# Recognizing a strand edge and its flanking helices on CidR

The edge of a β-strand offers backbone groups that need precisely placed hydrogen-bond partners, while nonpolar side chains nearby call for a complementary shape. A site on CidR, a LysR family regulatory protein from Eubacteriales, poses both problems to a 67-residue minibinder. The structures and outcomes described here are a model's predictions, plausible but not measured.

Target sequence: MNDKLDLGVVVEPFHNPKLELKTVFRSEAVLAVSKDHRFADRKEIDFAALKEEPMLAVSKDYMYYDQVILYCQKAGFTPNIVFHSSQWDILLEMAAENQGVTIIGKPLVEKMYSERLNCIHLKNPEFPWGLGVIYKKGRPLTVPMKCFLALCGEDL

Starting binder: MSWVERTYSFEKDGRRFEVTLRYDPDAQPPFARIVLKPGPDDDEDTAEIYVESVGEAEYLLDYLAEQ

Predicted starting complex, target first:
Amino acid sequence: MNDKLDLGVVVEPFHNPKLELKTVFRSEAVLAVSKDHRFADRKEIDFAALKEEPMLAVSKDYMYYDQVILYCQKAGFTPNIVFHSSQWDILLEMAAENQGVTIIGKPLVEKMYSERLNCIHLKNPEFPWGLGVIYKKGRPLTVPMKCFLALCGEDL
Amino acid sequence: MSWVERTYSFEKDGRRFEVTLRYDPDAQPPFARIVLKPGPDDDEDTAEIYVESVGEAEYLLDYLAEQ
């Protein structure tokens, strides 16, 4: 199925030796919490502070799920995931109602829920987040593929 | 019909093209396709882009439209 597609969009960090990756932009993942959450007034927290927090996560089918698990493991814990969804708006609504916390790309939460959620910087480790475009290495690029890649700009 | 479509118009290097975001909100899990046509007469000459998350696809296209 993926062999029929010309290009894909992925969340960075992303590694696959068979694919080329063109970064569109880089940002960070943040902790999104309700304004009523005990962390609401924090500017930043250690990643390990999340170990006992009820976490809302994307479905296990998403590559981003694996990245969240990896970064929690880097901080020494397995997250307490209490809910999975394939839809960010459901996760963010639950977070806004203080039913758990979620880790999300900062630009996504700022676009969707900036008035109802506080975004908290994560450190130790920091969690980079970005969007990139992938395609198979060595594949000749068609005109429309080149147009889309050019629209995405250059990663300098 | 449950399909959602949104069309963006872009101009890059003097070339105009359209990009259509398309997804079925009832799909499990929902995913998005972005279809780019580099010109109105190039029906056979498209690119299809797969995006796992509709929200990421919408954000990406809005971001590109603002550049």

The binder's fourth strand pairs with the target's backbone at D6, L7 and V9. Its sheet meets the target helix bearing P144, C147, F148 and L151, and its own helix lies against target F25, L108 and K111. Each design is made from the running best, and its edits are carried forward only where stated.

## The sheet face and its loops

Carrying K12→R/P30→R/L36→F, the binder is predicted to bind better than the start. On strand 3, F36 keeps leucine's contacts with target P144, C147 and F148 and extends to L151. R12, on strand 1, packs against that same leucine and hydrogen-bonds to its backbone. Loop residue 30 trades a backbone bond with target Y62 for a bond to Q87. Fuller coverage of the nonpolar helix plausibly helps, though no edit is isolated. All three are carried forward.

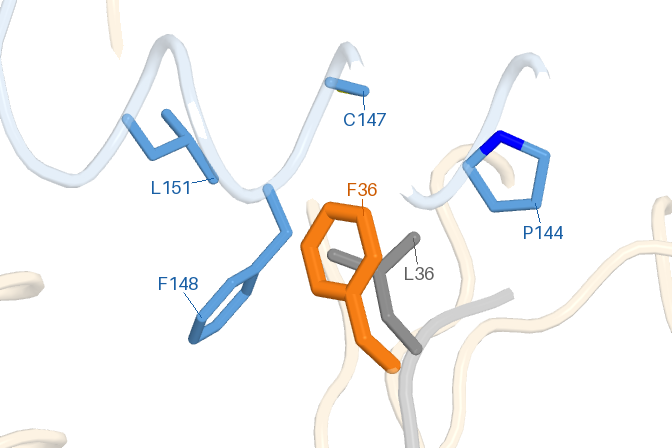
L36→F beside target P144, C147, F148 and L151, with the old side chain gray, the new one orange and target residues blue. Each close-up shows one of several predicted models, with close polar atoms joined by dashes; the description keeps to bonds found in a majority of the models.

After R30→F/P38→L/Y59→F, modelled binding is about unchanged. F30 still rests on target Q87 without the hydrogen bond, loop residue L38 adds target V143, and helix residue F59 adds target L131. A few contacts lapse elsewhere. Neither arginine's bond nor tyrosine's hydroxyl seems essential, although gains may mask losses.

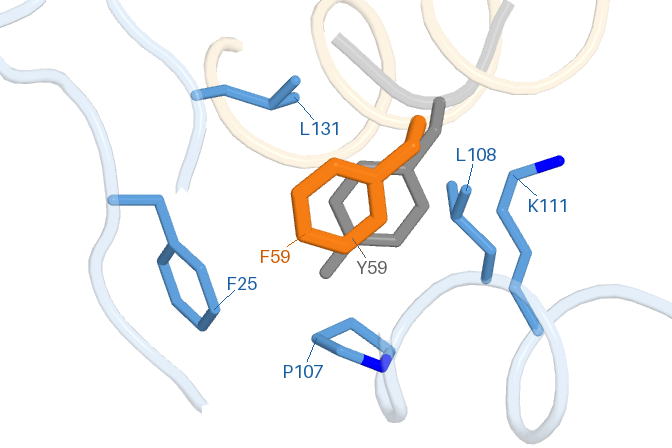
Y59→F among target F25, P107, L108, K111 and L131.

## The paired strand and the binder's helix

The design with D45→F/I49→V/Y63→F is predicted to fall far short of the running best. F45 in a loop and F63 in the helix keep their predecessors' partners. On strand 4, V49 still touches target L7 and G8 but, one carbon shorter, misses F148. A gap between the paired strands and the target helix may contribute to the loss.

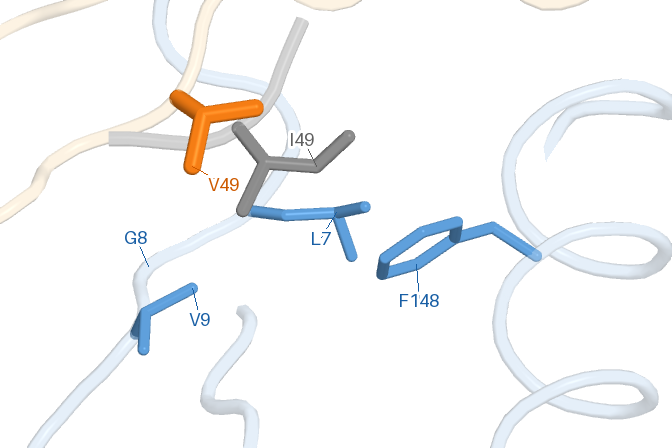
I49→V near target L7, G8, V9 and F148.

R30→L/R33→L/E56→Y is expected to leave the complex about as stable. In the helix, Y56 spreads over target V11, W88, L108, W129 and L131, a patch the glutamate only grazes. L30 exchanges the bond to target Q87 for a backbone bond to Y62, and L33 on strand 3 stays against target L5. The added contact brings no evident benefit.

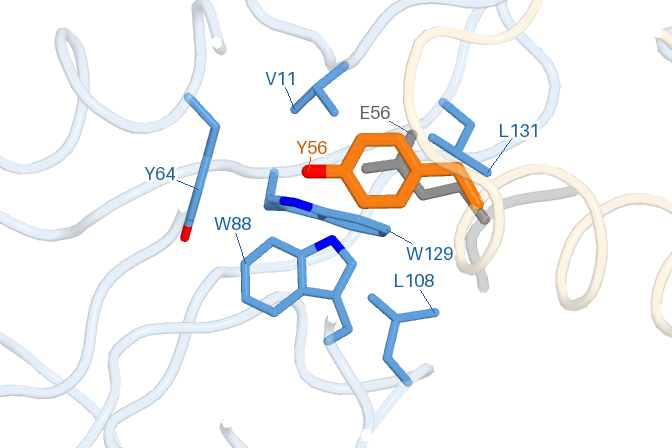
E56→Y among target V11, W88, L108, W129 and L131.

The computed consequence of R12→E/I49→T/Y59→W is much weaker binding. E12 loses its hold on target L151. The small, polar T49 bonds to the backbone of target L7 but gives up isoleucine's packing, including that on F148. W59 adds target L131 and a bond to the P107 backbone. These new bonds apparently cannot repay the lost nonpolar contact, though the bulky indole may also carry a cost.

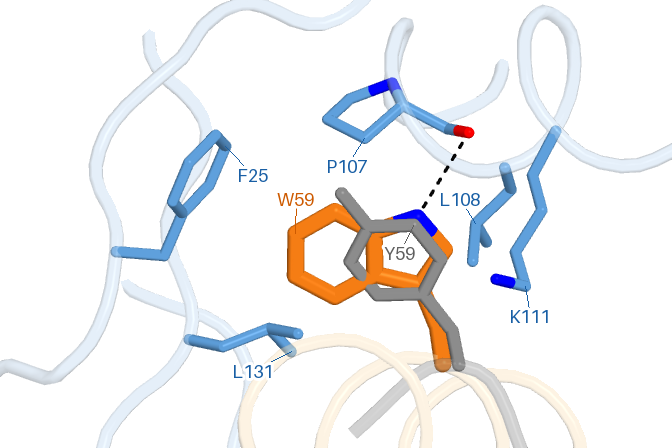
Y59→W among target F25, P107, L108, K111 and L131.

With F17→D/Y59→W/L64→N, predicted affinity drops sharply. On strand 2, aspartate abandons the phenyl ring's contacts with target C147 and L151, and binder R12 also lets go of that leucine. In the helix, N64 leaves target F148 and sets an amide against L151 and C152. Polar groups probably suit this oily surface poorly, but W59, again reaching target L131, cannot be cleared of blame.

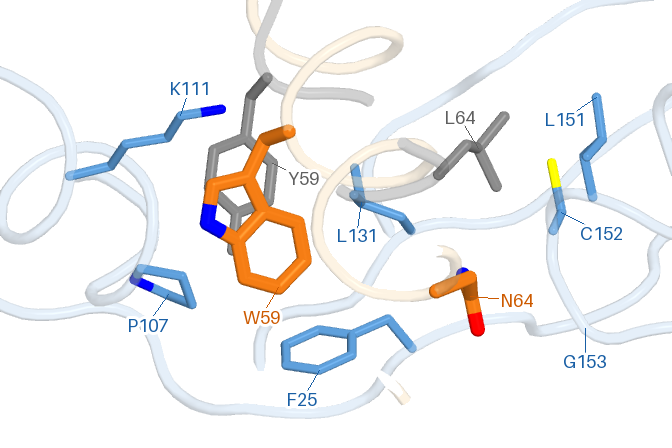
Y59→W and L64→N with target F25, P107, K111, L131, L151 and C152.

Carrying R12→W/Y50→M/L64→I, the binder is predicted to bind less well. W12 lies on target A150 and L151 without arginine's hydrogen bond, while I64 adds contact with target L151. On strand 4, M50 preserves both the backbone pairing and the contact with target L5. The lost bond or the loss of tyrosine's rigid ring could be responsible.

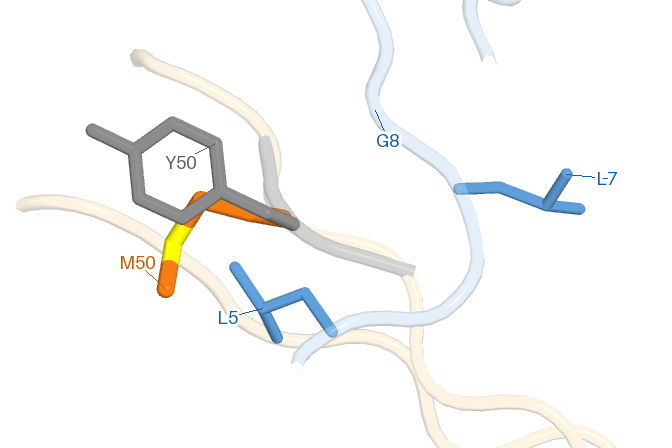
Y50→M beside target L5, L7 and G8.

Binding after R33→L/E48→Y/Y63→V is reduced in the model. Y48 maintains strand 4's backbone bonds to target D6 and L7, and L33 scarcely reaches target L5. The short V63 loses target V24 and F25. Since R33→L also appears in a neutral design, the missing ring at 63 is a likelier cause, though Y48 may contribute.

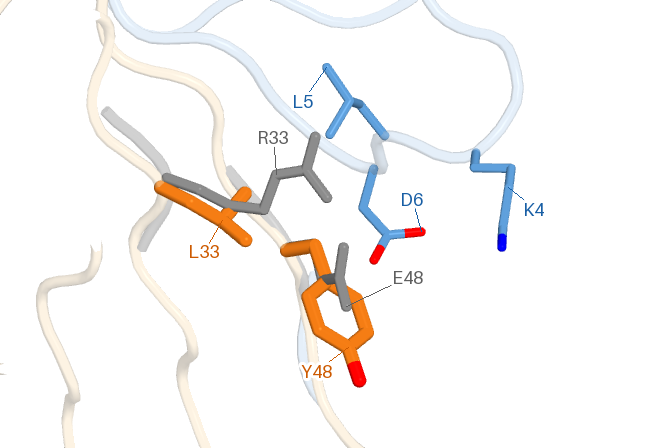
E48→Y and R33→L near target K4, L5 and D6.

The design with V51→A/G55→E/L64→I is predicted to outperform the running best. In the helix, where glycine offers almost no contact, E55 lies against target W88 and M112 and hydrogen-bonds to the W88 backbone, despite the like charge of target D89 nearby. On strand 4, A51 retains target V9, and I64 again adds target L151. Filling the space at 55 is an attractive explanation, but the credit belongs to the set. All three edits are carried forward.

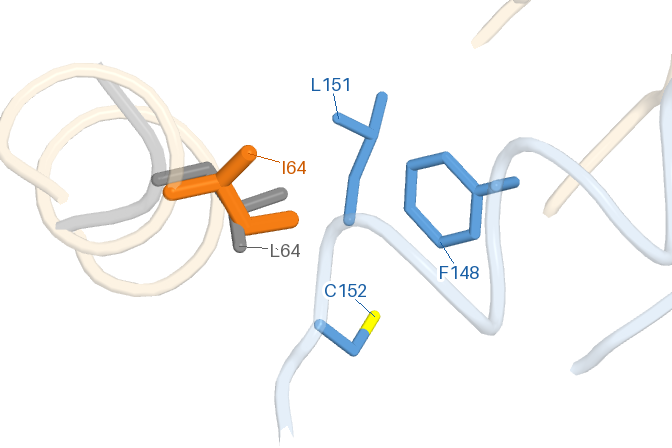
L64→I against target F148, L151 and C152.

## Strand 4 and the polar rim

R12→I/A51→K/E52→D is expected to weaken the complex greatly. Yet each position keeps its target partner: I12 has L151, K51 has V9, and loop residue D52 has Y62. Binder P29 slips off target Y62, but the contacts do not explain so large a loss. Placing lysine's charge beside a nonpolar valine may be costly.

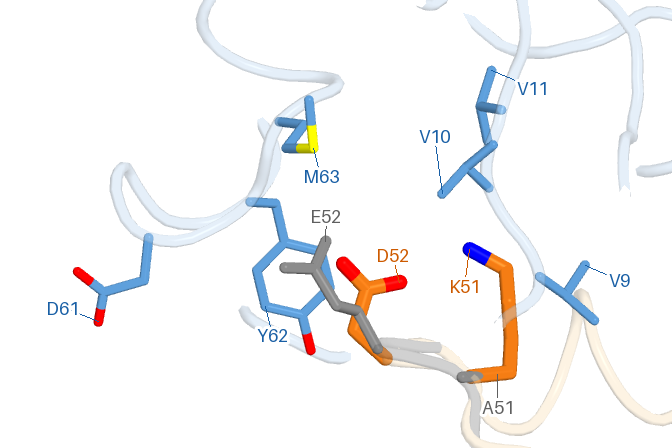
E52→D and A51→K near target V9, V11, D61, Y62 and M63.

The modelled consequence of R30→Q/E52→M/E55→R is roughly preserved binding. R55 gives up target W88 but keeps M112 and forms a salt bridge with D89. M52 retains the backbone bond to target Y62. Q30 loses its bond to target Q87, while binder Q28 gains one. The rim appears to accept alternative polar arrangements.

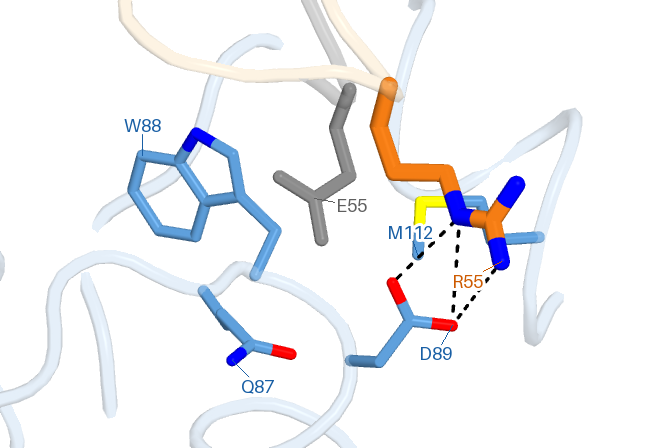
E55→R beside target Q87, W88, D89 and M112.

With F17→I/A47→H/D62→Y, affinity is expected to fall steeply. I17 no longer reaches target C147. On strand 4, the larger H47 exchanges target M145 for L5. In the binder's helix, tyrosine still touches target K111 but cannot replace aspartate's salt bridge. Any of these changes could matter.

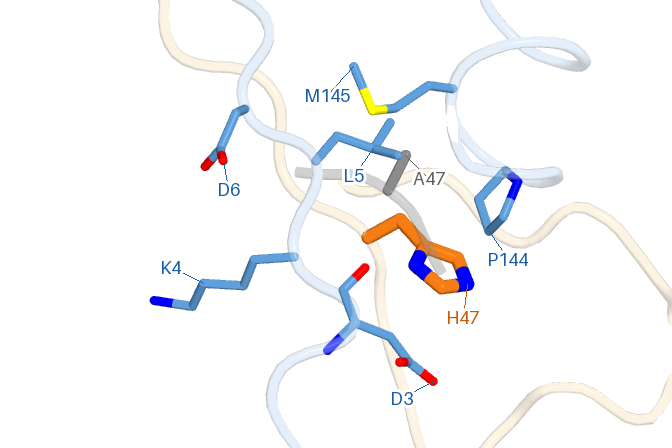
A47→H near target L5, D6, P144 and M145.

Carrying I49→F/E52→R/E66→N, the binder has poorer predicted binding. F49 touches target L7 and F148 but loses G8, and binder L60 and I64 lose target V9 and C152, respectively. R52 gains a salt bridge to target D61, while helix position 66 has no lasting contact either way. The ring may fit isoleucine's space badly enough to offset the new bridge.

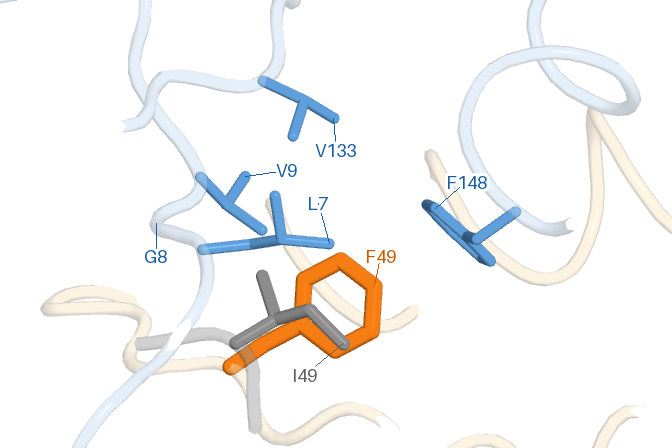
I49→F among target L7, G8, V9, V133 and F148.

After F10→Y/P29→A/E48→Y, computed binding is reduced. On strand 1, Y10 stays on target L151, and Y48 maintains the strand pairing. Loop residue A29 loses target Y62, although that contact also disappears in neutral designs. A looser loop or a hydroxyl beside leucine might be unfavorable, but the contacts leave the cause open.

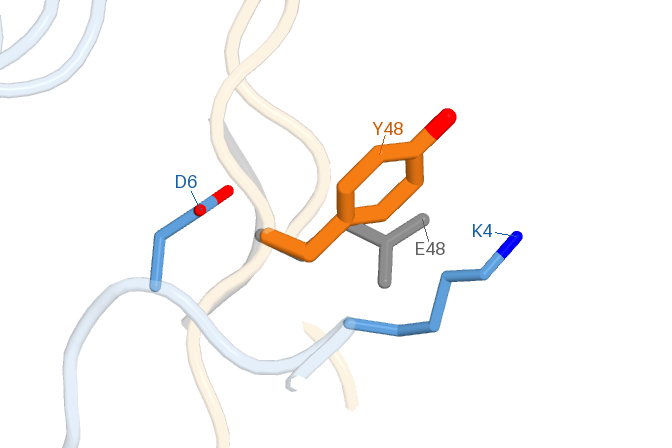
E48→Y beside target K4 and D6.

## The two flanks of the paired strands

The design with R30→K/E55→Q/E56→R is predicted to underperform the running best. K30 only brushes target Q87. Q55 still touches target W88 but loses the backbone bond and the contact with M112. R56 gains a bond to the backbone of target V9 and broader packing, apparently without making up the difference.

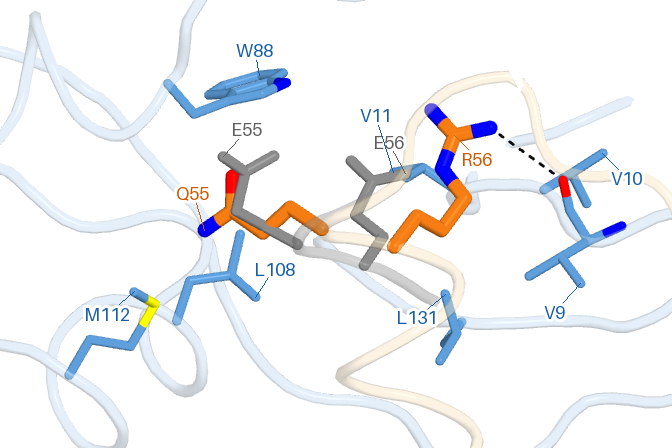
E56→R and E55→Q with target V9, V10, V11, W88, M112 and L131.

F36→L/E55→K/Y59→F is expected to weaken the complex. Restoring L36 surrenders target L151, K55 keeps only target M112, and F59 trades target K111 for L131. Unlike arginine, lysine at 55 makes no salt bridge in return for leaving target W88. Because Y59→F is tolerated in an earlier design, the other two edits seem likelier causes.

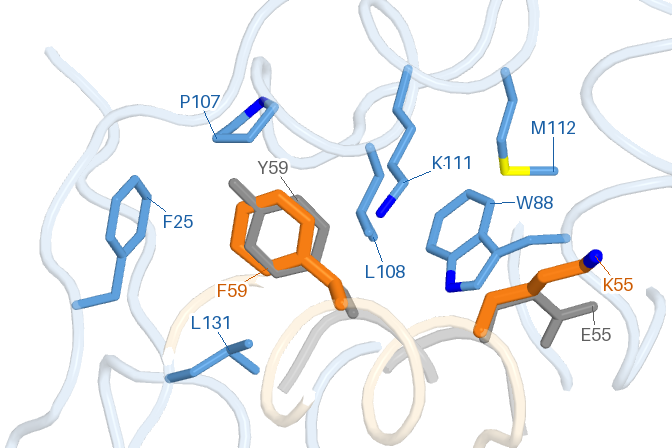
Y59→F and E55→K with target F25, W88, P107, K111, M112 and L131.

The predicted consequence of F36→Y/P38→R/E52→V is weaker binding. Y36 keeps phenylalanine's partners and R38 adds target V143, but both bring polar groups to a nonpolar helix. V52 loses the backbone bond to target Y62, and binder F17 loses target C147. Both the lost contacts and the cost of stripping water from polar groups may contribute.

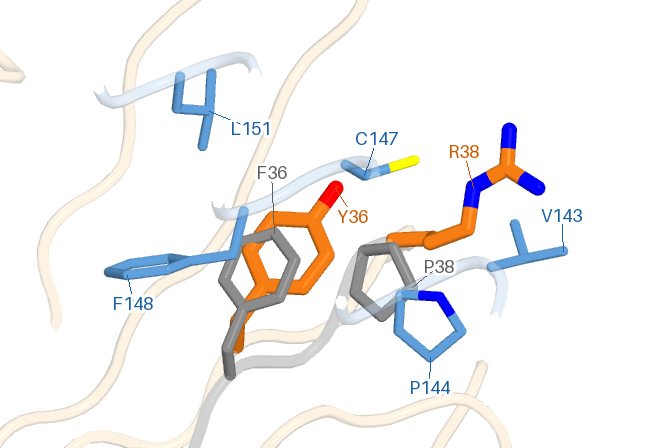
F36→Y and P38→R against target V143, P144, C147, F148 and L151.

## The whole interface

The best design overall carries K12→R/P30→R/L36→F/V51→A/G55→E/L64→I. It is predicted to bind better than the start, and its interface is modelled with confidence.

Final binder: MSWVERTYSFERDGRRFEVTLRYDPDAQPRFARIVFKPGPDDDEDTAEIYAESVEEAEYLLDYIAEQ

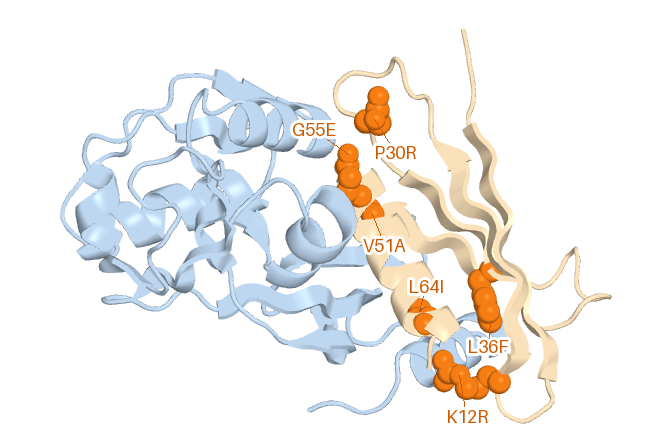
The final complex, with the target pale blue, the binder pale orange and side chains that differ from the start as orange spheres.

The predictions favor backbone pairing through binder positions 48 and 50, surrounded by well-fitted nonpolar side chains. I49 bridges the target strand and F148, with small alanines at 47 and 51. Binder F10, F17, F36 and I64 cover the target helix around F148 and L151. On the other flank, the favored binder has aromatic rings at 59 and 63 against target F25, and an acid at 62 facing target K111. Position 55 suits a side chain that both packs and finds a polar partner, as glutamate and arginine do, while position 30 accepts varied chemistry.

Because the edits come in sets, the cautions are inferences. The predictions argue against resizing I49, enlarging 47 or 51, placing tryptophan at 59, removing the ring at 17 or 63, and putting polar groups in place of the nonpolar residues that cover the target helix.